Q: How can a nanobody grip a site that mixes exposed strand backbone, greasy helical methionines and charged side chains? The target is a dipeptidyl aminopeptidase from Paenibacillus, possibly just one domain.

Target sequence: MECIVHFEVVHHGTDEIAKLRGLVMTPDKEKPTVDDMQEMLRMMGYEVHCTDEAALRFEPDRAGTDVEEIRIKKVDMGEEVYTPDMQLRAIAEQLMSKPNRSI

Starting nanobody: QVQLVESGGGLVQAGGSLRLSCAASGRTFSIAITGWFRQAPGKEREFVAAINGNGGRTYYADSVKGRFTISRDNAKNTVYLQMNSLKPEDTAVYYCAASTLFFLRTYDEDRYDYWGQGTQVTVSS

The predicted pose of the binder on its target:
Amino acid sequence: MECIVHFEVVHHGTDEIAKLRGLVMTPDKEKPTVDDMQEMLRMMGYEVHCTDEAALRFEPDRAGTDVEEIRIKKVDMGEEVYTPDMQLRAIAEQLMSKPNRSI
Amino acid sequence: QVQLVESGGGLVQAGGSLRLSCAASGRTFSIAITGWFRQAPGKEREFVAAINGNGGRTYYADSVKGRFTISRDNAKNTVYLQMNSLKPEDTAVYYCAASTLFFLRTYDEDRYDYWGQGTQVTVSS
Repeated sequence: MECIVHFEVVHHGTDEIAKLRGLVMTPDKEKPTVDDMQEMLRMMGYEVHCTDEAALRFEPDRAGTDVEEIRIKKVDMGEEVYTPDMQLRAIAEQLMSKPNRSI
Repeated sequence: QVQLVESGGGLVQAGGSLRLSCAASGRTFSIAITGWFRQAPGKEREFVAAINGNGGRTYYADSVKGRFTISRDNAKNTVYLQMNSLKPEDTAVYYCAASTLFFLRTYDEDRYDYWGQGTQVTVSS
């Protein structure tokens, strides 16, 4: 199924936030995992890793990049949409699976 | 909220070169992918090349691979198509297209939301 991942890129030294979207293909009715989102971000050229699985926040793998942070804002799965919540880690863990997935 | 303007088309002899430009304006920070398509008279529009993402990963149709190079200048919000070793079969109207959605099937023209007006490229024998 087609999942549209909405995310924000925060850059050092600016107050503007880049608002972007990426396509993630999942098995039917399965939500994108943290690994799926990380792979999408890396295919887009962002070398980042997840630092907060509940909030779906990502930080650069190395210092000295212009990227400060990437924030997943929502995932649109057609009629089903979910938003990360920093206080609901257990719910976010249910959203993470490890089947074969593609972008 | 994104506008695209192509330039750099013209008449060139076979074996020659041209560089096309696609200048973007508006909400350019939202662009995830920019592509080039072309349409010859009496033919369907076909994919030529695309550039996506922050690192600028590039994609090419088999018919242009090794001859055409897509590139991007983020400071100018402009994407270029360098066309070398041009052939008469490259004659077409060339369109710049953009999407705010990142996707891997870059040849899928239906996912591109914004289109330029096109620029004519004519390659004489």

A: It has to satisfy polar groups while covering nonpolar ones. All structures here are modeled, so every effect on binding is a prediction, not a measurement. Numbering runs sequentially along each chain, not by an antibody scheme.

Initially, the binder's CDR3 lies along the target's R21 to L23 strand, while CDR2 meets target M43 to Y46, where a helix ends.

Q: What do G53Y and N54L do in CDR2?

A: The pair is disfavored by the calculation. Glycine 53 grazes target M44, and tyrosine only brushes target L20 and Y46. Leucine 54 still rests on target G45 and Y46 but loses asparagine's hydrogen bonds to the M44 and G45 backbone, apparently with little compensation.

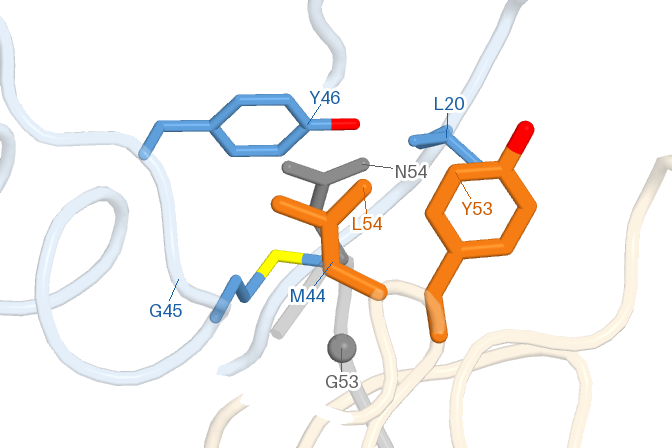
G53Y and N54L near target L20, M44, G45 and Y46, with old side chains gray, new ones orange and target residues blue. These views use one predicted model apiece and draw its polar contacts as dashes; the text counts only contacts that most of the models share.

Q: What about G53A with F102I, in CDR3?

A: This variant is far less likely to bind, by the model, and has no reliable pose. Binder F102 normally covers target M43 and M44 while its backbone hydrogen-bonds to target R21 and L23. Isoleucine may fit poorly there, though G53A could contribute.

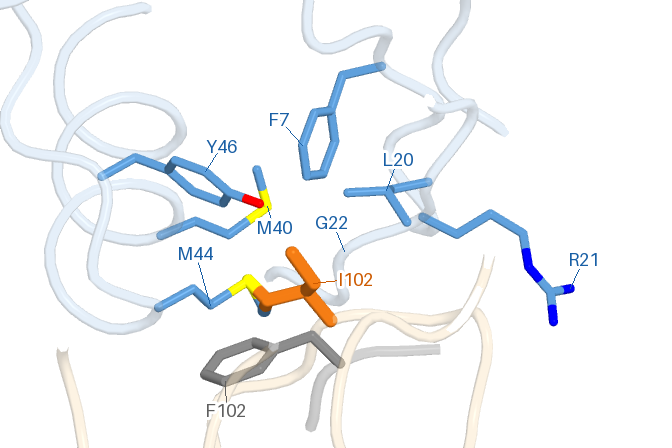
F102I amid target R21, M40, M44 and Y46.

Q: And S30D, in CDR1, with N54Q?

A: The prediction is essentially unchanged. Serine 30 hardly reaches the target, whereas aspartate lies against target K19 and hydrogen-bonds to its backbone. Glutamine 54 trades the bonds to target M44 and G45 for one to Y46. Gains and losses may cancel, so neither edit is kept.

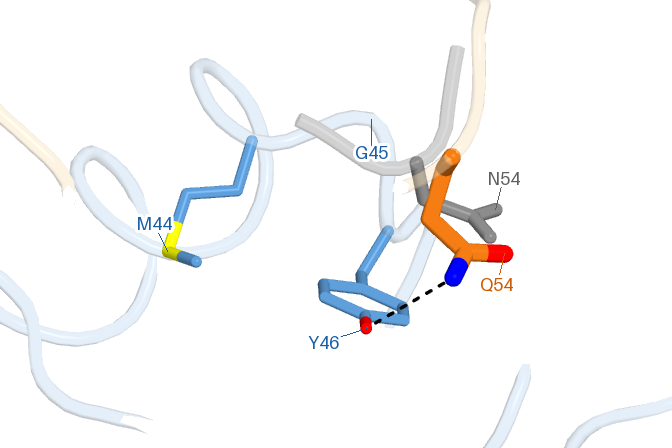
N54Q beside target M44, G45 and Y46.

Q: How do F102E and D113L fare in CDR3?

A: The calculation strongly disfavors them, finding no convincing placement. Binder D113 has no stable contact to lose here, so the likelier problem is a charge replacing the ring against the target's methionines.

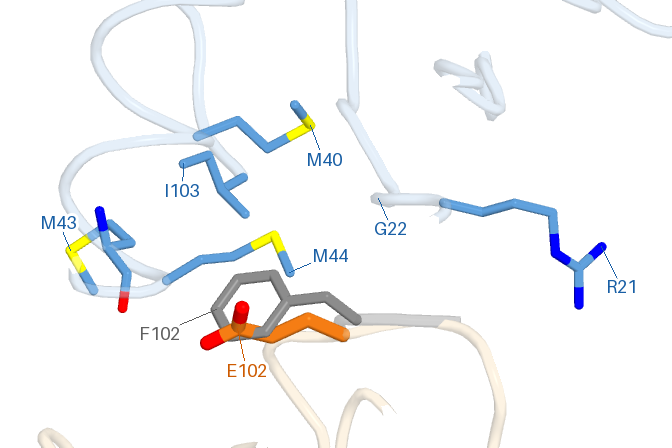
F102E, overlaid on the earlier pose, near target R21, M43 and M44.

Q: What happens with R57E, in CDR2, and D113T?

A: By the model, binding becomes much less likely, and the pose is uncertain. Binder R57 leans on target M43, while D113 has no steady partner. Charge reversal may matter, but these contacts do not explain so large a drop.

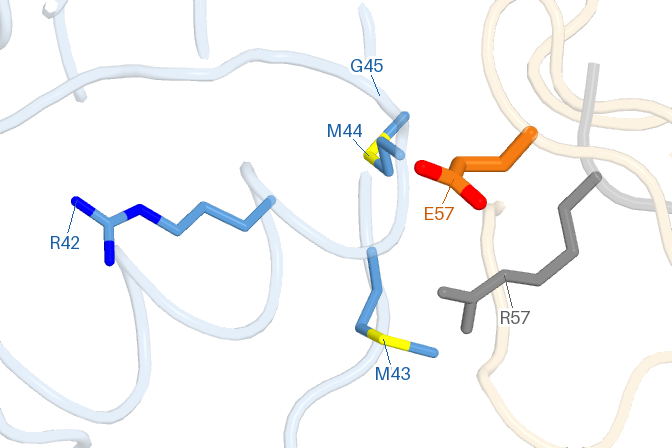
R57E near target R42, M43 and M44.

Q: What does the next round show for N54V and G55S?

A: These are favored by the calculation, giving a new best design so far. Valine 54 gives up asparagine's hydrogen bonds but packs against target M44 as well as G45 and Y46. Serine 55 lightly touches target M44 and G45, where glycine had no steady contact. Elsewhere, binder R57 leaves target M43, while CDR1 gains contacts with target K19 and R21. Compact nonpolar packing may suit this helix end, but neither edit is tested alone.

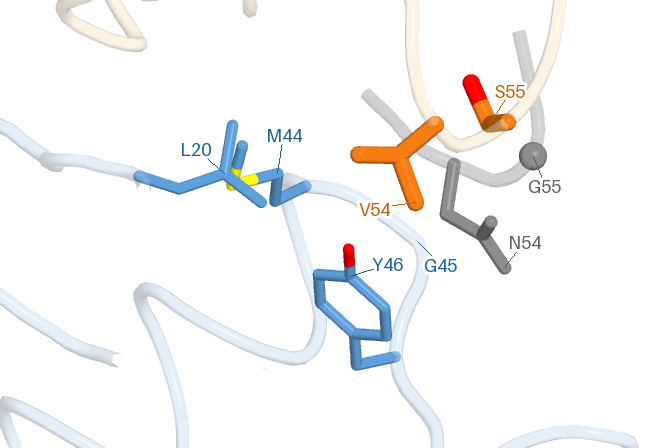
N54V and G55S beside target M44, G45 and Y46.

Q: With those carried forward, what about L101S and F102V?

A: They are heavily disfavored, leaving no trustworthy modeled pose. Binder L101 normally spans target I4, R21, G22 and L23. Shrinking it together with F102 probably strips away much of the nonpolar contact.

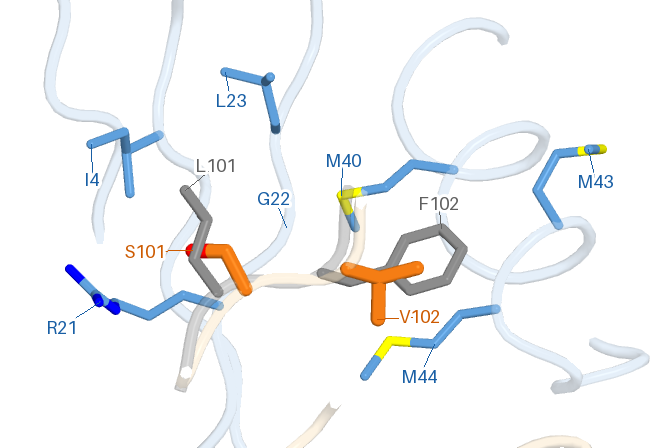
L101S and F102V, overlaid on the earlier pose, near target I4, L23, M43 and M44.

Q: And N52G with T100M?

A: The model makes this variant far less likely to bind and cannot place it reliably. Binder N52 hydrogen-bonds to the backbone of target M44, and binder T100 to target R21. Both polar side chains disappear together, so either could be responsible.

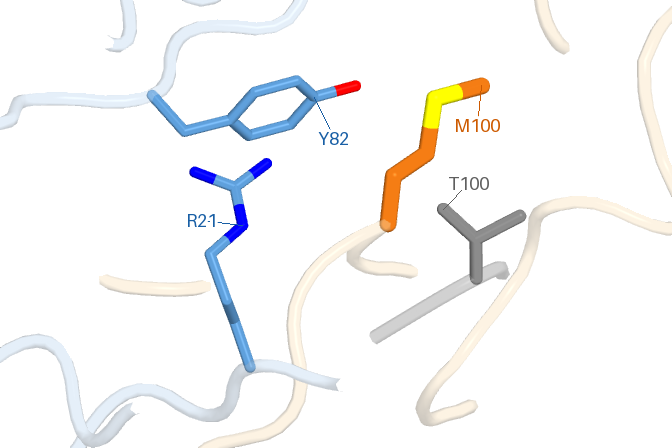
T100M near target R21 and Y82.

Q: What about F102V paired with D113E?

A: The calculation is strongly against the pair and settles on no dependable pose. In the best design so far, binder D113 forms a salt bridge with target R21. Glutamate keeps the charge but changes its reach, while valine offers the methionines much less surface than phenylalanine.

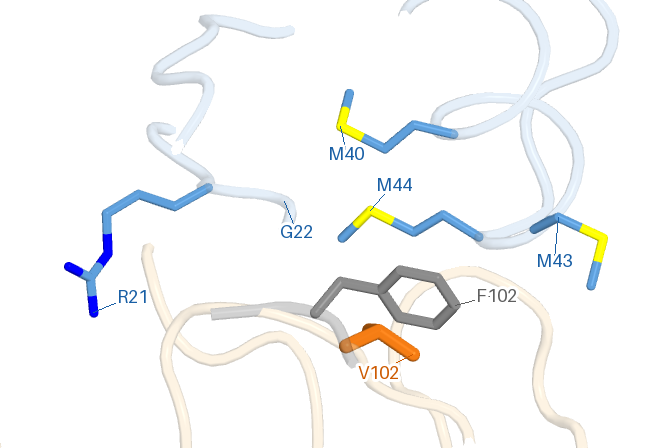
F102V, overlaid on the earlier pose, near target R21, M43 and M44.

Q: What does F102L do alone?

A: It makes binding far less likely, by the model, again without a credible pose. This isolates position 102. Leucine is nonpolar too, so the site seems to need phenylalanine's size or flat shape against target M43 and M44.

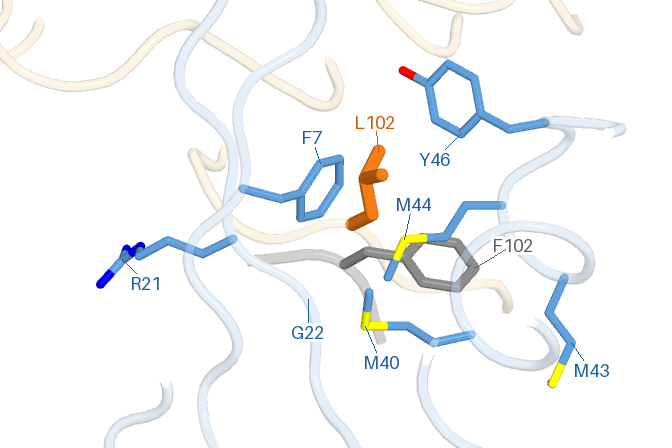
F102L amid target M40, M43, M44 and Y46.

Q: And T100S alone?

A: The calculation strongly favors it, and it joins the best design so far. Serine keeps threonine's hydrogen bond to target R21 and adds a backbone-to-backbone bond with that residue. Removing a methyl group may let the strands pair more closely. CDR1 also shifts, with binder F29 moving from target K19 and R21 to E16 and A18.

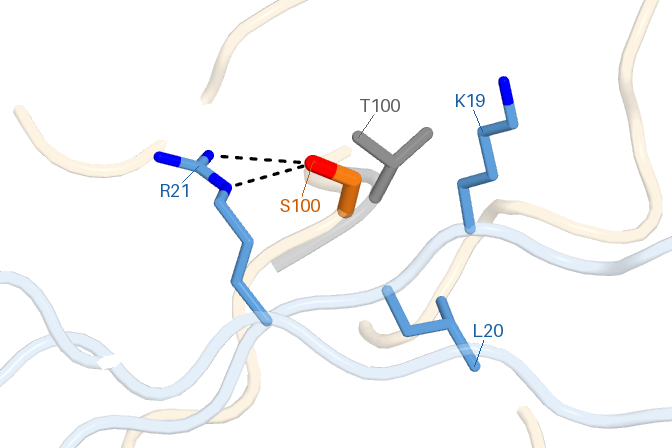
T100S near target K19, L20 and R21, with the old binder overlaid on the new pose.

Q: How do L101F and D110P compare?

A: They are sharply disfavored by the calculation. Phenylalanine 101 touches the same target residues as leucine, but binder F102 loses its backbone bond to target L23. Position 110 has no steady contact before or after. Either the bulkier ring or proline's rigidity could distort CDR3.

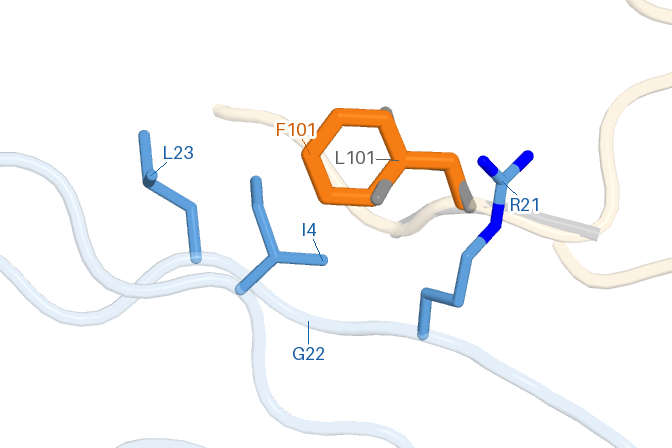
L101F against target I4, R21, G22 and L23, with the old binder overlaid on the new pose.

Q: What comes of I31L with S100E?

A: The variant is much less likely to bind, by the model. Either residue at binder position 31 only skims target L20. Glutamate 100 keeps the backbone bond and forms a salt bridge with target R21, yet binder L101 loses contact with target I4. A larger side chain may disturb the neighboring packing despite the attractive charge.

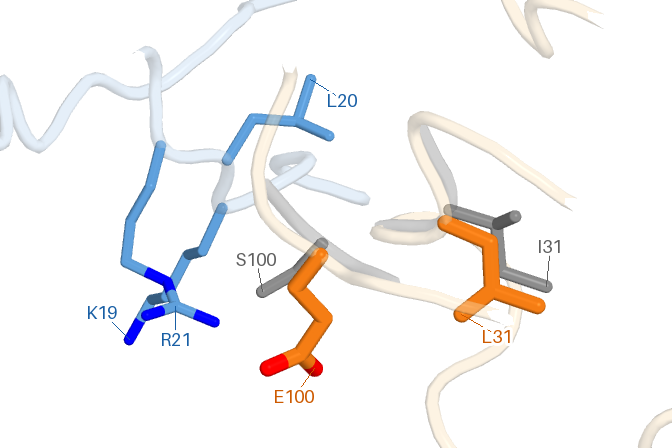
I31L and S100E near target K19, L20 and R21.

Q: What about F29L with S30D?

A: This pair is favored by the calculation and is carried forward. Leucine 29 lies on target E16 and A18, as phenylalanine did. Aspartate 30 keeps the bond that serine now makes to the target K19 backbone and adds packing against that lysine. Opposite charges may help, but S30D brought no net gain alongside N54Q, so the credit stays with the pair.

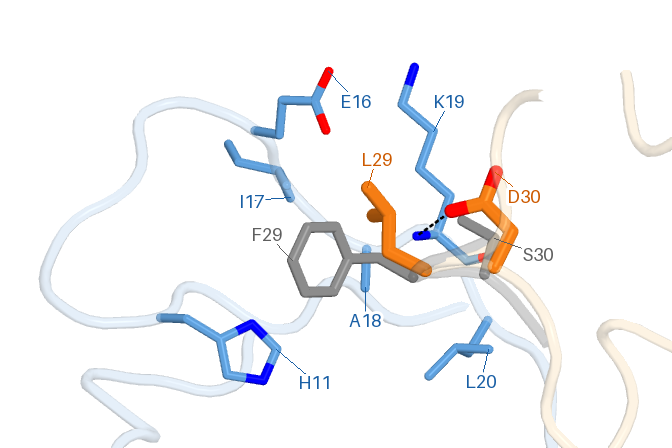
F29L and S30D near target E16, A18 and K19.

Q: And L29V with F102Q?

A: By the model, they leave the nanobody far less likely to bind. Valine 29 retains leucine's contacts. Glutamine 102 holds target R21 and M44 but loses M43 and the backbone bond to L23, while binder L101 slips off target I4. That damage seemingly outweighs a new salt bridge between binder R27 and target E16.

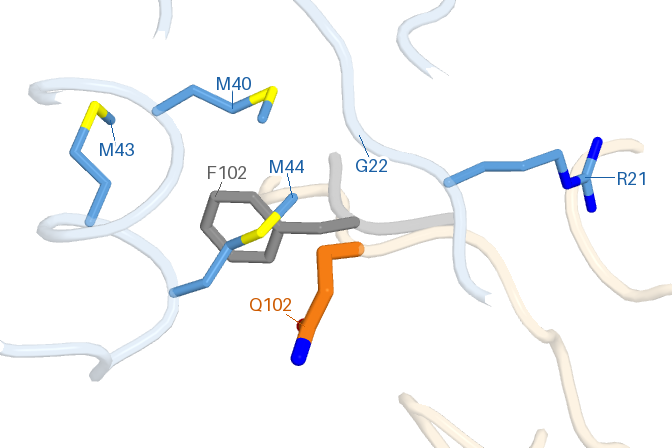
F102Q near target R21, M43 and M44.

Q: What does R27S do in CDR1?

A: The calculation has no real preference, and arginine stays. Serine loses the hydrogen bond from binder R27 to the backbone of target I17, suggesting that this peripheral contact contributes little.

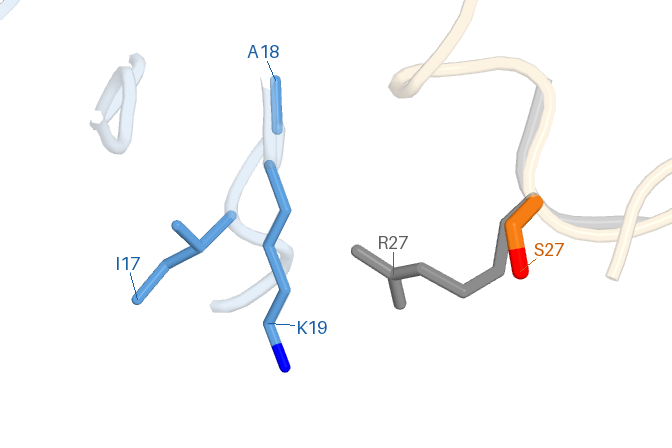
R27S near target I17, A18 and K19.

Q: Which design comes out best overall?

A: The one carrying F29L, S30D, N54V, G55S and T100S. By the model, it is far more likely to bind than the starting nanobody, and its interface is predicted with confidence.

Final sequence: QVQLVESGGGLVQAGGSLRLSCAASGRTLDIAITGWFRQAPGKEREFVAAINGVSGRTYYADSVKGRFTISRDNAKNTVYLQMNSLKPEDTAVYYCAASSLFFLRTYDEDRYDYWGQGTQVTVSS

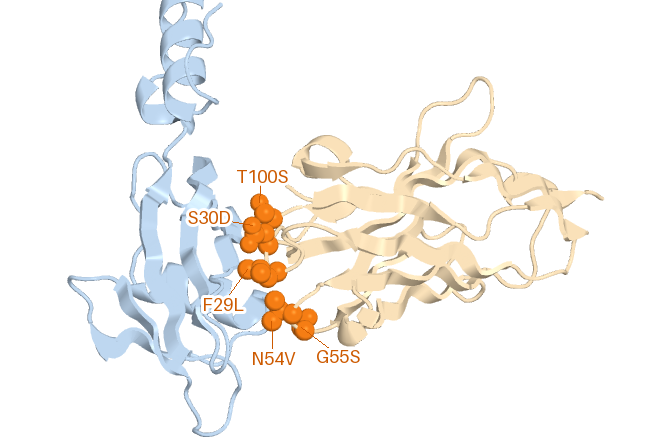
The final complex, with the target pale blue, the binder pale orange and side chains that differ from the start as orange spheres.

Q: What does this target want from a binder?

A: The predictions favor a CDR3 that pairs with the target's R21 to L23 backbone, using a small serine at 100, leucine at 101 against target I4, and phenylalanine at 102 over target M43 and M44. Binder F103 and L104 extend the nonpolar patch, while R111 and D113 form salt bridges with target E2 and R21, respectively.

Around that core, they favor compact valine and serine at 54 and 55, beside N52's bond to target M44, and leucine and aspartate at 29 and 30, along target E16 to K19. Those preferences rest on paired edits.

The calculations argue most clearly against replacing F102, even with leucine. More tentatively, they discourage long side chains at 100 and resizing L101. An added salt bridge appears to be a poor trade for the central packing and backbone hydrogen bonds.